Substitutions in an antibody Fv designed against nitrilotriacetate monooxygenase component B

Target, bacterial nitrilotriacetate monooxygenase component B: MTLPMRAQPFDTRDYRRALGQFATGVCVVTTRDADGHPQGLTVNSFSSVSLDPPLVLWSLTTDSAILPAFQHAGHFAVNVLASDQMDVSNRFASPGERFQGLDWESGHADLPLLSGCLANFECKTVATHPGGDHLIFIGEVMRYDARPGEPLIYSGGRYAVAEPHPGFD

Starting Fv, with heavy and light chains each numbered sequentially: VH: EVKLEESGGGLVQPGGSMKLSCVASGFTVSKYSMNWVRQSPEKGLDWVAEIFKLGDKSVTHYAESVKGRFTISRDDSKNSVYLQMNNLRPEDTGIYYCTPSMETLGYWGQGTLVTVSA VL: DVVMTQTPLSLPVSLGDQASISCRSSQSSDDSIFPSDIHWFLQKPGQSPKLLIYKETNRASGVPERFSGSGSGTDFTLKISRVEAEDLGVYFCSQETINGTTFGGGTKLEIK

Structure prediction before any mutation:
Amino acid sequence: MTLPMRAQPFDTRDYRRALGQFATGVCVVTTRDADGHPQGLTVNSFSSVSLDPPLVLWSLTTDSAILPAFQHAGHFAVNVLASDQMDVSNRFASPGERFQGLDWESGHADLPLLSGCLANFECKTVATHPGGDHLIFIGEVMRYDARPGEPLIYSGGRYAVAEPHPGFD
Amino acid sequence: EVKLEESGGGLVQPGGSMKLSCVASGFTVSKYSMNWVRQSPEKGLDWVAEIFKLGDKSVTHYAESVKGRFTISRDDSKNSVYLQMNNLRPEDTGIYYCTPSMETLGYWGQGTLVTVSA
Amino acid sequence: DVVMTQTPLSLPVSLGDQASISCRSSQSSDDSIFPSDIHWFLQKPGQSPKLLIYKETNRASGVPERFSGSGSGTDFTLKISRVEAEDLGVYFCSQETINGTTFGGGTKLEIK
């Protein structure tokens, strides 16, 4: 059996809109570069992979200027953003001083951990895989912490907040 | 061959209204995001609005400068896109182009001139 | 709101020179939360804009190899290796997202 080749390239904008129908949380992934400086960026590509061992993934474009920091460090933290952290999300998606004036502390393996997040996962990189124009990072969760709160949501190219489903009550 | 013909421009007083039309051929407008982009000597190129389908529903986006005053619409039976412009201001003056997003804005008509002047 | 800052506003050159035009976005074009594409257009006098470069680096059909695009994140560059008379006009960059498009202010390429 042969699967057909993709008949023609997708329209990128239409394809991104289709992908955007899948709502996600918002995270900041953090590490330290070779000079020990904190680095981080906003992503919505975070996913759980396995419970045993405890694995997660996220992906980063191969063109990113901070890709070498994540490859060199061998560790990263996932900082799951709360609904009141839209400013943090925008900060780590924009140029400028991302960590200056922000409340954060070093965790194990010297990983930057952002304050006020719903969860922080401290991960050791156990594998990377090519994913087309991205590199997929697989991490084993070495430590985690979580707190109650409302998530920051990203859907359809826009930030959102969660509400309980009316049928759940 | 992809072609776009914009029409409906002209001279209008501030506070007035005008409706622009765009007739497309060589493609089906409902299969693509359709955009209005305007140009003036002082502001350059300025994206105005888009309309596209998500499932069976039309979705529209507007530039902040025109939100609430302009309405983009589509008539699939005529393969046409429209821009209703209300409460016009002098800064709305420019050449208005209709463009499909077929990977990007690669196809442009000749545009239609809108002049908002007292 | 996204702001595209295009520099310089005017770029006088001699024919045969290399030219370089820059765009900077207020929002990173990483594909994590704010995926976007950067495009470049040329508008010659009396004409509609024409696409030169799409998705940062790809030349549109019929665009000479002396045009090249580069950049990522927030900083993008259009280079012309050897300027010819037909290259004169106004260059625009744009950032396209699923929510709309933002254009740079334009760069006029002109003879010294």
């Amino acid at each position: 059996m042969t699967l057909p080749m993709r008949a023609q390239p997708f329209d990128t904008r239409d394809y991104r809109r289709a992908l955007g129908q899948f709502a996600t949380g918002v995270c900041v992934v953090t590490t330290r570069d070779a000079d020990g400086h904190p680095q981080g960026l906003t992503v919505n590509s975070f996913s759980s992979v396995s419970l045993d061992p405890p694995l997660v993934l996220w992906s980063l474009t191969t063109d990113s200027a901070i890709l070498p920091a994540f490859q060199h460090a061998g560790h990263f933290a996932v900082n799951v953003l709360a609904s009141d952290q839209m400013d943090v999300s925008n900060r780590f998606a924009s140029p400028g001083e991302r960590f200056q004036g922000l409340d954060w502390e070093s965790g194990h393996a010297d990983l930057p951990l952002l304050s006020g997040c719903l969860a922080n996962f401290e991960c050791k990189t156990v594998a990377t895989h090519p994913g087309g124009d991205h590199l997929i990072f697989i991490g084993e969760v070495m430590r985690y912490d979580a707190r109650p709160g409302e998530p920051l949501i990203y859907s359809g190219g826009r930030y959102a907040v969660a509400e309980p489903h009316p049928g759940f009550d | 061959e992809v072609k776009l013909e914009e029409s409906g421009g002209g001279l209008v007083q501030p506070g007035g209204s005008m409706k622009l039309s765009c007739v497309a051929s060589g493609f089906t407008v409902s299969k693509y995001s359709m955009n209005w982009v305007r140009q003036s000597p002082e502001k350059g190129l300025d994206w105005v609005a888009e309309i596209f389908k998500l499932g069976d529903k039309s979705v529209t986006h507007y530039a902040e400068s025109v939100k609430g005053r302009f309405t983009i619409s589509r008539d699939d039976s005529k393969n046409s896109v429209y821009l209703q412009m209300n409460n016009l201001r002098p800064e709305d003056t420019g050449i208005y182009y209709c463009t499909p997003s077929m990977e990007t804005l690669g196809y442009w008509g000749q545009g239609t001139l809108v002049t908002v002047s007292a | 709101d996204v702001v595209m800052t295009q520099t310089p506003l005017s770029l006088p050159v001699s024919l045969g020179d290399q030219a370089s035009i820059s765009c900077r976005s207020s929002q990173s074009s990483d594909d994590s939360i704010f995926p976007s594409d950067i495009h470049w257009f040329l508008q010659k006098p009396g004409q509609s804009p024409k696409l030169l470069i799409y998705k940062e680096t790809n030349r549109a059909s019929g665009v000479p190899e002396r045009f090249s695009g580069s950049g990522s994140g927030t900083d993008f560059t259009l280079k012309i290796s050897r300027v010819e008379a037909e290259d004169l006009g106004v260059y625009f960059c744009s950032q396209e997202t699923i929510n709309g498009t933002t254009f740079g202010g334009g760069t006029k390429l002109e003879i010294k």

All structures and binding outcomes are predictions from modeled complexes, not measurements.

Design 1. Heavy E103D (CDR-H3) is combined with light G100Y (CDR-L3). Heavy E103 makes a backbone hydrogen bond to target D11, and light G100 grazes target R13. The variant probably binds about as strongly as the starting Fv, which remains the working design. Heavy D103 lies near the like charge of target D11, and light Y100 finds no stable partner, so neither appears to add anything useful.

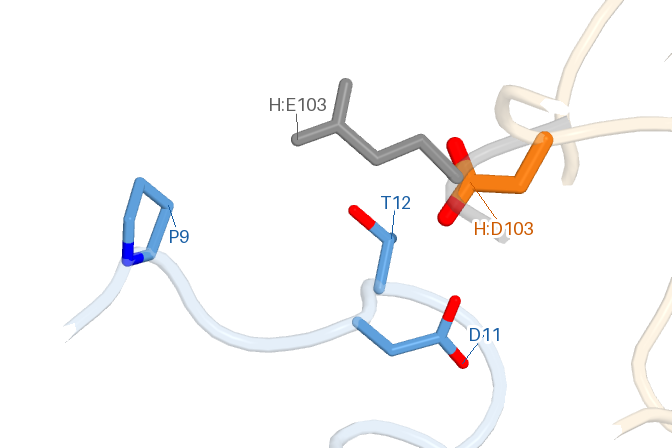
Heavy E103D near target P9, D11 and T12, with the old side chain gray, the new one orange and target residues blue. The close-ups each come from a single predicted structure, whose polar contacts are dashed; only those that persist from model to model count as bonds in the text.

Design 2. Light D31E and P35Q both lie in CDR-L1, where D31 contacts and hydrogen-bonds to target H134 and P35 rests against target R16. Together they are predicted to improve binding, and the variant becomes the working design. Light E31 now hydrogen-bonds to target S64, light Q35 keeps the contact with target R16, and light N99 gains one with target R158. A longer acidic side chain and the release of a proline may let the loop settle better, but their contributions cannot be separated.

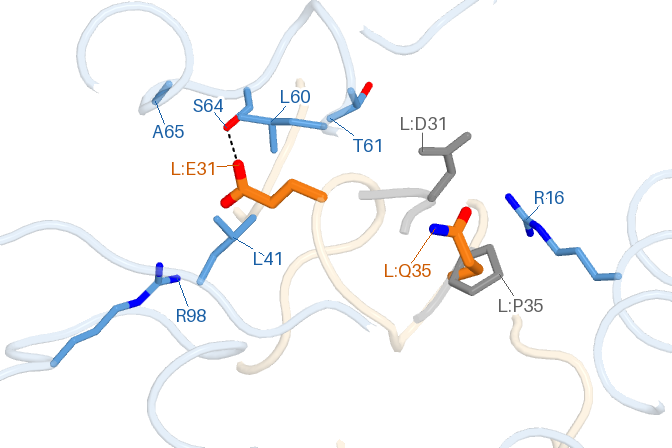
Light D31E and P35Q near target R16, T61 and S64, with the old binder superposed on the new pose.

Design 3. Heavy F52G (CDR-H2) removes a ring lying against target R17, and light S36H (CDR-L1) replaces a serine whose backbone hydrogen-bonds to target R16. The pair is classed as affinity-reducing in the prediction and is dropped. Heavy G52 has no lasting contact, and light H36 only brushes target R16. The binder shifts, gaining hydrogen bonds to target D11 and R13 but losing contacts with target R16 and R158. Either the missing side chain or the bulkier histidine could be responsible.

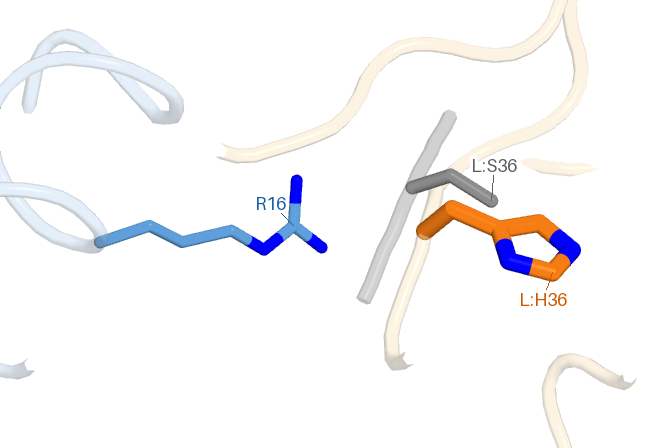
Light S36H beside target R16.

Design 4. Light Q35P restores the proline beside target R16. Light I98L (CDR-L3) changes an isoleucine that nestles against target R16, R17, G156 and G157 and makes a backbone hydrogen bond to R17. This variant probably binds far less strongly and is set aside. No reliable complex is obtained. Since the starting Fv accommodates the proline, leucine's different branching is the likelier cause, although proline may also suit light E31 poorly.

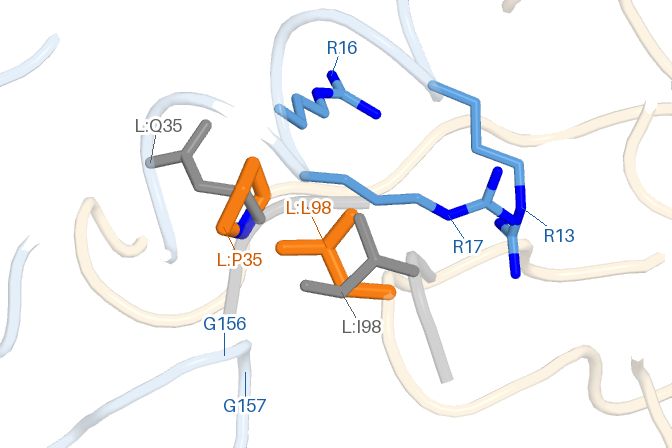
Light I98L and Q35P near target R16, R17, G156 and G157.

Design 5. Heavy E50M and F52M alter CDR-H2, where E50 forms salt bridges with target R13 and R17 and F52 contacts target R17. In the model they severely impair binding, and neither is kept. The variant cannot be placed with confidence. Methionine cannot pair with arginine as a carboxylate does, so the lost salt bridges are a plausible cause.

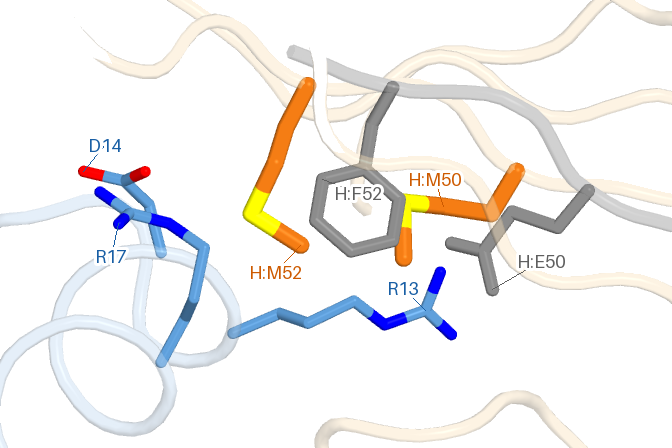
Heavy E50M and F52M near target R13, D14 and R17.

Design 6. Light I98N and N99I exchange neighbors in CDR-L3. Light I98 spans target R16, R17, G156 and G157, while light N99 hydrogen-bonds to the target G157 backbone and touches R158. The exchange is predicted to be affinity-reducing and is discarded. Light N98 hydrogen-bonds to target R16 but leaves both glycines, and light I99 contacts target G157 and R158 without the hydrogen bond. This site seems to prefer the nonpolar residue first and the polar one second.

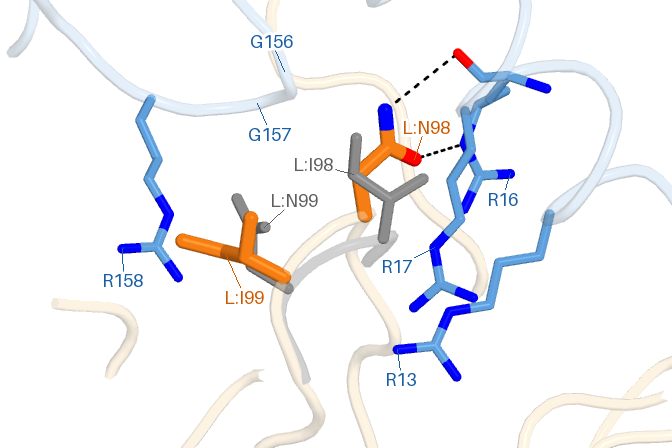
Light I98N and N99I near target R16, R17 and G156 to R158.

Design 7. Light S32A and D37G fall in CDR-L1. Light S32 hydrogen-bonds to the target T42 backbone and touches A93, and light D37 forms a salt bridge with target R16. The variant probably binds much more weakly and is not retained. Its placement is uncertain. Removing the charge partner of target R16 is a likely reason, though both substitutions delete polar groups.

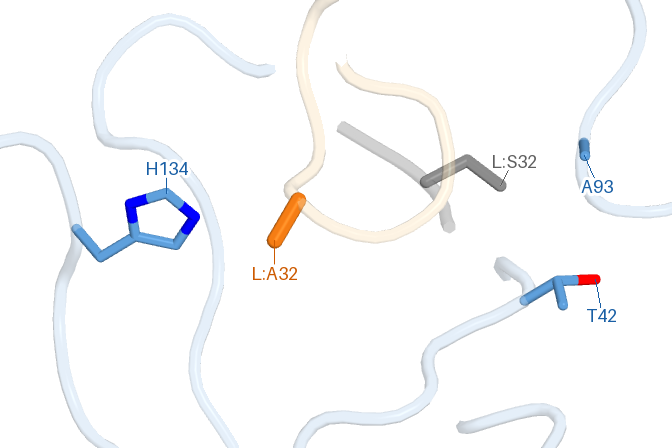
Light S32A near target T42, A93 and H134, with the variant superposed on the earlier design's pose.

Design 8. Heavy F52Y adds a hydroxyl to the ring on target R17, and heavy E103R reverses a charge at the edge of target D11. The pair is expected to impair binding greatly, and the working design stands. No dependable binding mode emerges. Although arginine could pair with target D11, it may be repelled by the nearby arginine-rich helix; a poor fit of the tyrosine is also possible.

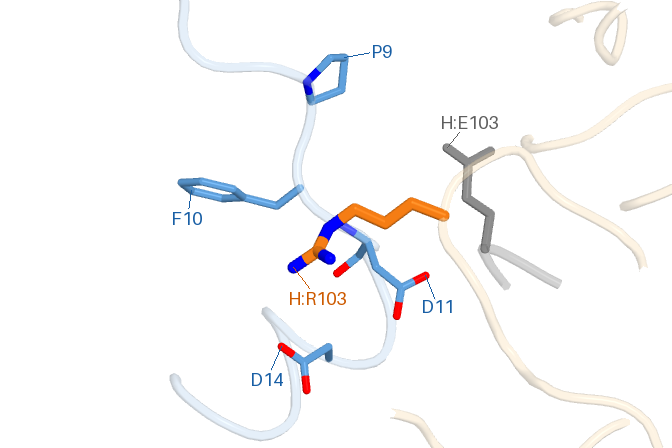
Heavy E103R near target P9, F10, D11 and D14.

Design 9. Heavy F52Q replaces the ring on target R17, and light G100D replaces the glycine just touching target R13. The combination is computed to be roughly affinity-neutral and is not adopted. Heavy Q52 still lies against target R17, the light D100 backbone hydrogen-bonds to target R13, and heavy K53 gains a salt bridge with target D14. Lost contacts with target R16 and R158 may offset these gains. In this pairing, at least, the aromatic ring is dispensable.

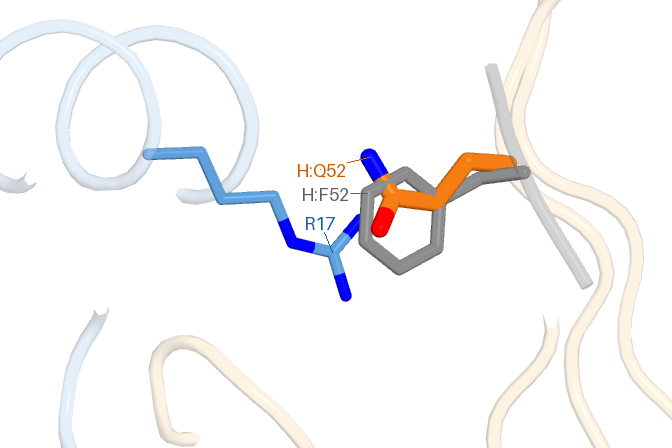
Heavy F52Q beside target R17.

Design 10. Heavy F52L and light Q35F change residues that contact target R17 and R16, respectively. The variant probably binds far less strongly and is abandoned. Modeling gives no trustworthy complex, so contacts cannot explain the result. A rigid ring at light 35 may crowd the loop, or leucine may fit target R17 poorly.

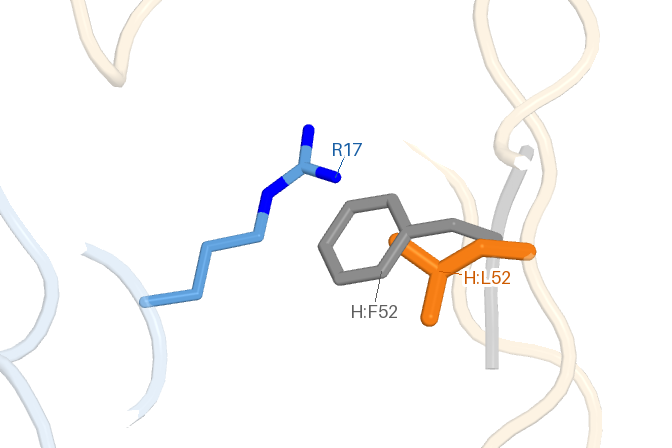
Heavy F52L beside target R17, with the variant superposed on the earlier design's pose.

Design 11. Light Q35D places an acid at the contact with target R16, and light I98V shortens the side chain bridging target R16, R17, G156 and G157. These substitutions impair predicted binding and are not carried forward. Light D35 touches target R16 without forming a salt bridge. Light V98 retains the arginines but loses the glycines, and light N99 leaves target R158. Valine may be too short to span the site.

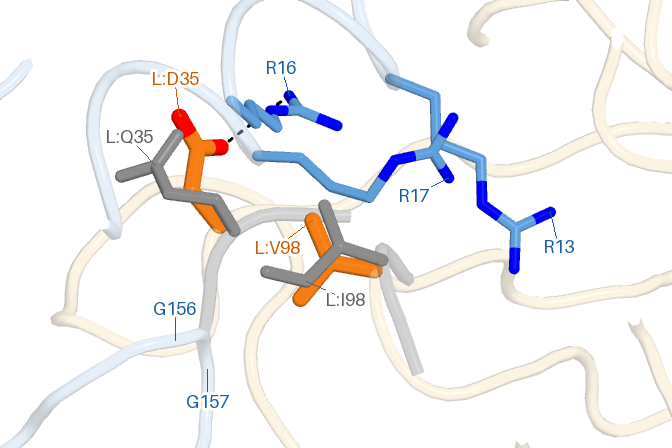
Light I98V and Q35D near target R16, R17, G156 and G157.

Design 12. Light I33P changes a CDR-L1 residue that sits against target V26, T42, N44 and Y154. The prediction classes it as affinity-enhancing, and it joins the working design. Light P33 contacts target V43, N44 and Y154. Light R24, S28 and D30 gain contacts with target P95, A93 and T61, respectively, while light Q35 loses its packing with target R16. Proline plausibly holds the loop in a shape that suits this surface while keeping a nonpolar contact.

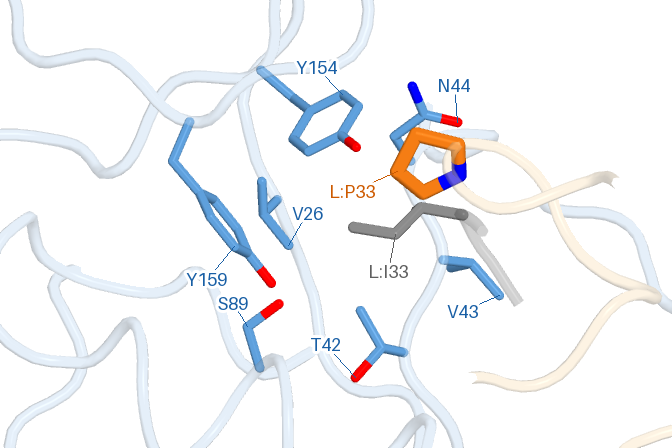
Light I33P near target V26, T42 to N44 and Y154.

Design 13. Light D30N and S32A modify CDR-L1, where D30 touches target T61 and S32 now hydrogen-bonds to target N44 through both backbone and side chain. The variant probably binds about as strongly, and the working design is unchanged. Light N30 adds a hydrogen bond to target D63, whereas light A32 keeps only the backbone bond, so gain and loss may cancel. Tolerance of alanine here points to light D37G as the main liability in design 7, although the loop context differs.

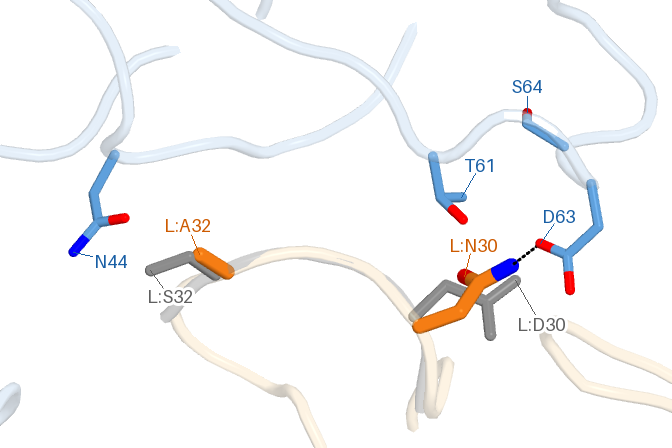
Light D30N and S32A near target N44, T61, D63 and S64.

Design 14. Heavy L54F (CDR-H2) enlarges a residue that scarcely reaches target Q21, and light D30N again replaces the aspartate on target T61. Together they are predicted to improve binding, and both enter the working design. Heavy F54 lies across target R17, A18 and Q21, and light N30 stays on target T61. Broader coverage of the helix is a likely reason, though removing a negative charge near target D63 may also help.

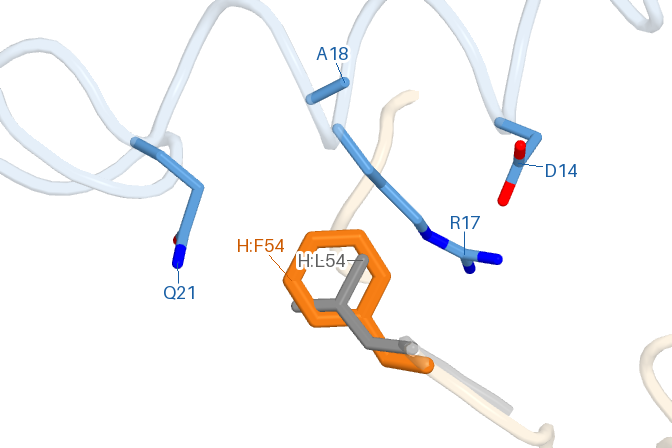
Heavy L54F near target D14, R17, A18 and Q21.

Design 15. Light F34I (CDR-L1) replaces a ring set among target T42, A93, Y154 and Y159, and light I98L again alters the contact with target R16, R17, G156 and G157. The pair is computed to be strongly affinity-reducing and is dropped. No convincing complex forms. Isoleucine may fill the tyrosine-lined site poorly, but light I98L is shared with design 4 and could itself account for the loss.

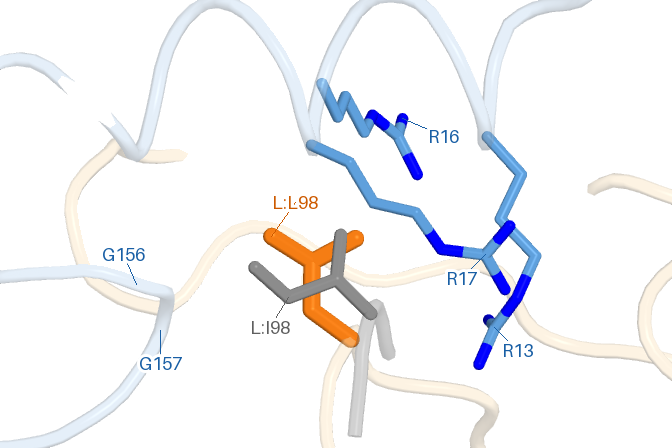
Light I98L near target R16, R17, G156 and G157.

Design 16. Light S36Y enlarges a CDR-L1 serine that now has only marginal contact with target R16. The variant probably binds far less strongly and is not kept. Light Y36 also hardly touches target R16. Light S28 gains hydrogen bonds to the target A93 and S94 backbone, but light R24, S26 and Q35 lose their contacts with target P95, S94 and R16, respectively. A bulky ring may distort the loop, consistent with the histidine in design 3.

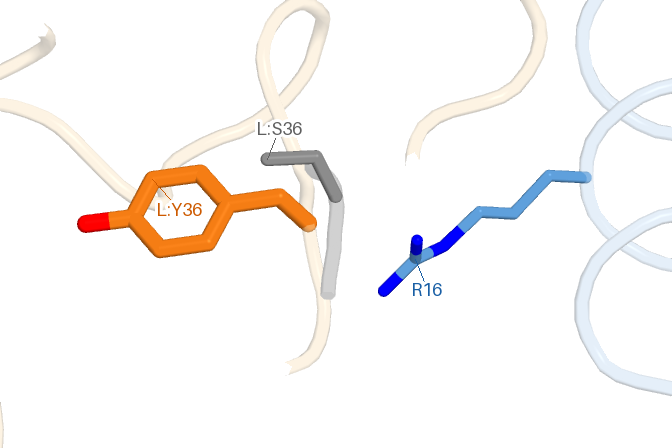
Light S36Y beside target R16.

The best overall is design 14, carrying heavy L54F and light D30N, D31E, I33P and P35Q. It is predicted to bind far better than the starting Fv, with moderate confidence in the modeled interface.

Final Fv: VH: EVKLEESGGGLVQPGGSMKLSCVASGFTVSKYSMNWVRQSPEKGLDWVAEIFKFGDKSVTHYAESVKGRFTISRDDSKNSVYLQMNNLRPEDTGIYYCTPSMETLGYWGQGTLVTVSA VL: DVVMTQTPLSLPVSLGDQASISCRSSQSSNESPFQSDIHWFLQKPGQSPKLLIYKETNRASGVPERFSGSGSGTDFTLKISRVEAEDLGVYFCSQETINGTTFGGGTKLEIK

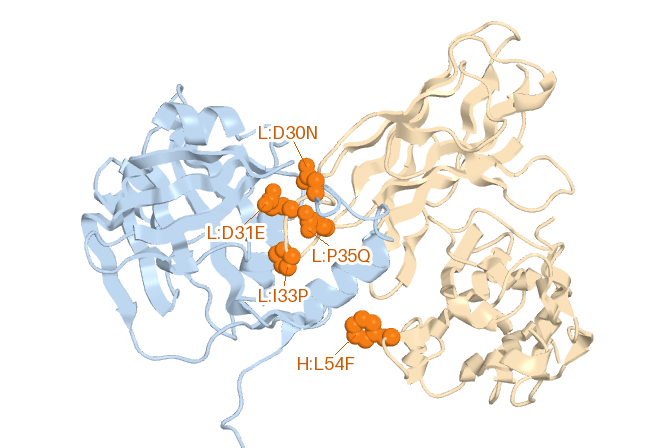
The final complex, with the target pale blue, the binder pale orange and side chains that differ from the start shown as orange spheres.

The predictions favor a binder that meets the target's helical R13, R16 and R17 with carboxylates at heavy 50, light 37 and light 96, and covers the helix with phenylalanine at heavy 54. Heavy 52 contacts target R17 as phenylalanine, with glutamine tolerated in one pairing. Isoleucine is preferred at light 98, bridging the helix to target G156 and G157, followed by a hydrogen-bonding asparagine at light 99. In CDR-L1, the favored arrangement is glutamate at light 31 reaching target T61 and H134, proline at light 33 against target V43, N44 and Y154, and an aromatic ring at light 34 by target Y154 and Y159, with glutamine at light 35 and a small residue at light 36. The models argue most directly against bulk at light 36. On the weaker evidence of paired substitutions, they also disfavor removing the arginines' acidic partners, placing arginine at heavy 103, or replacing light I98 or F34, even with other nonpolar residues.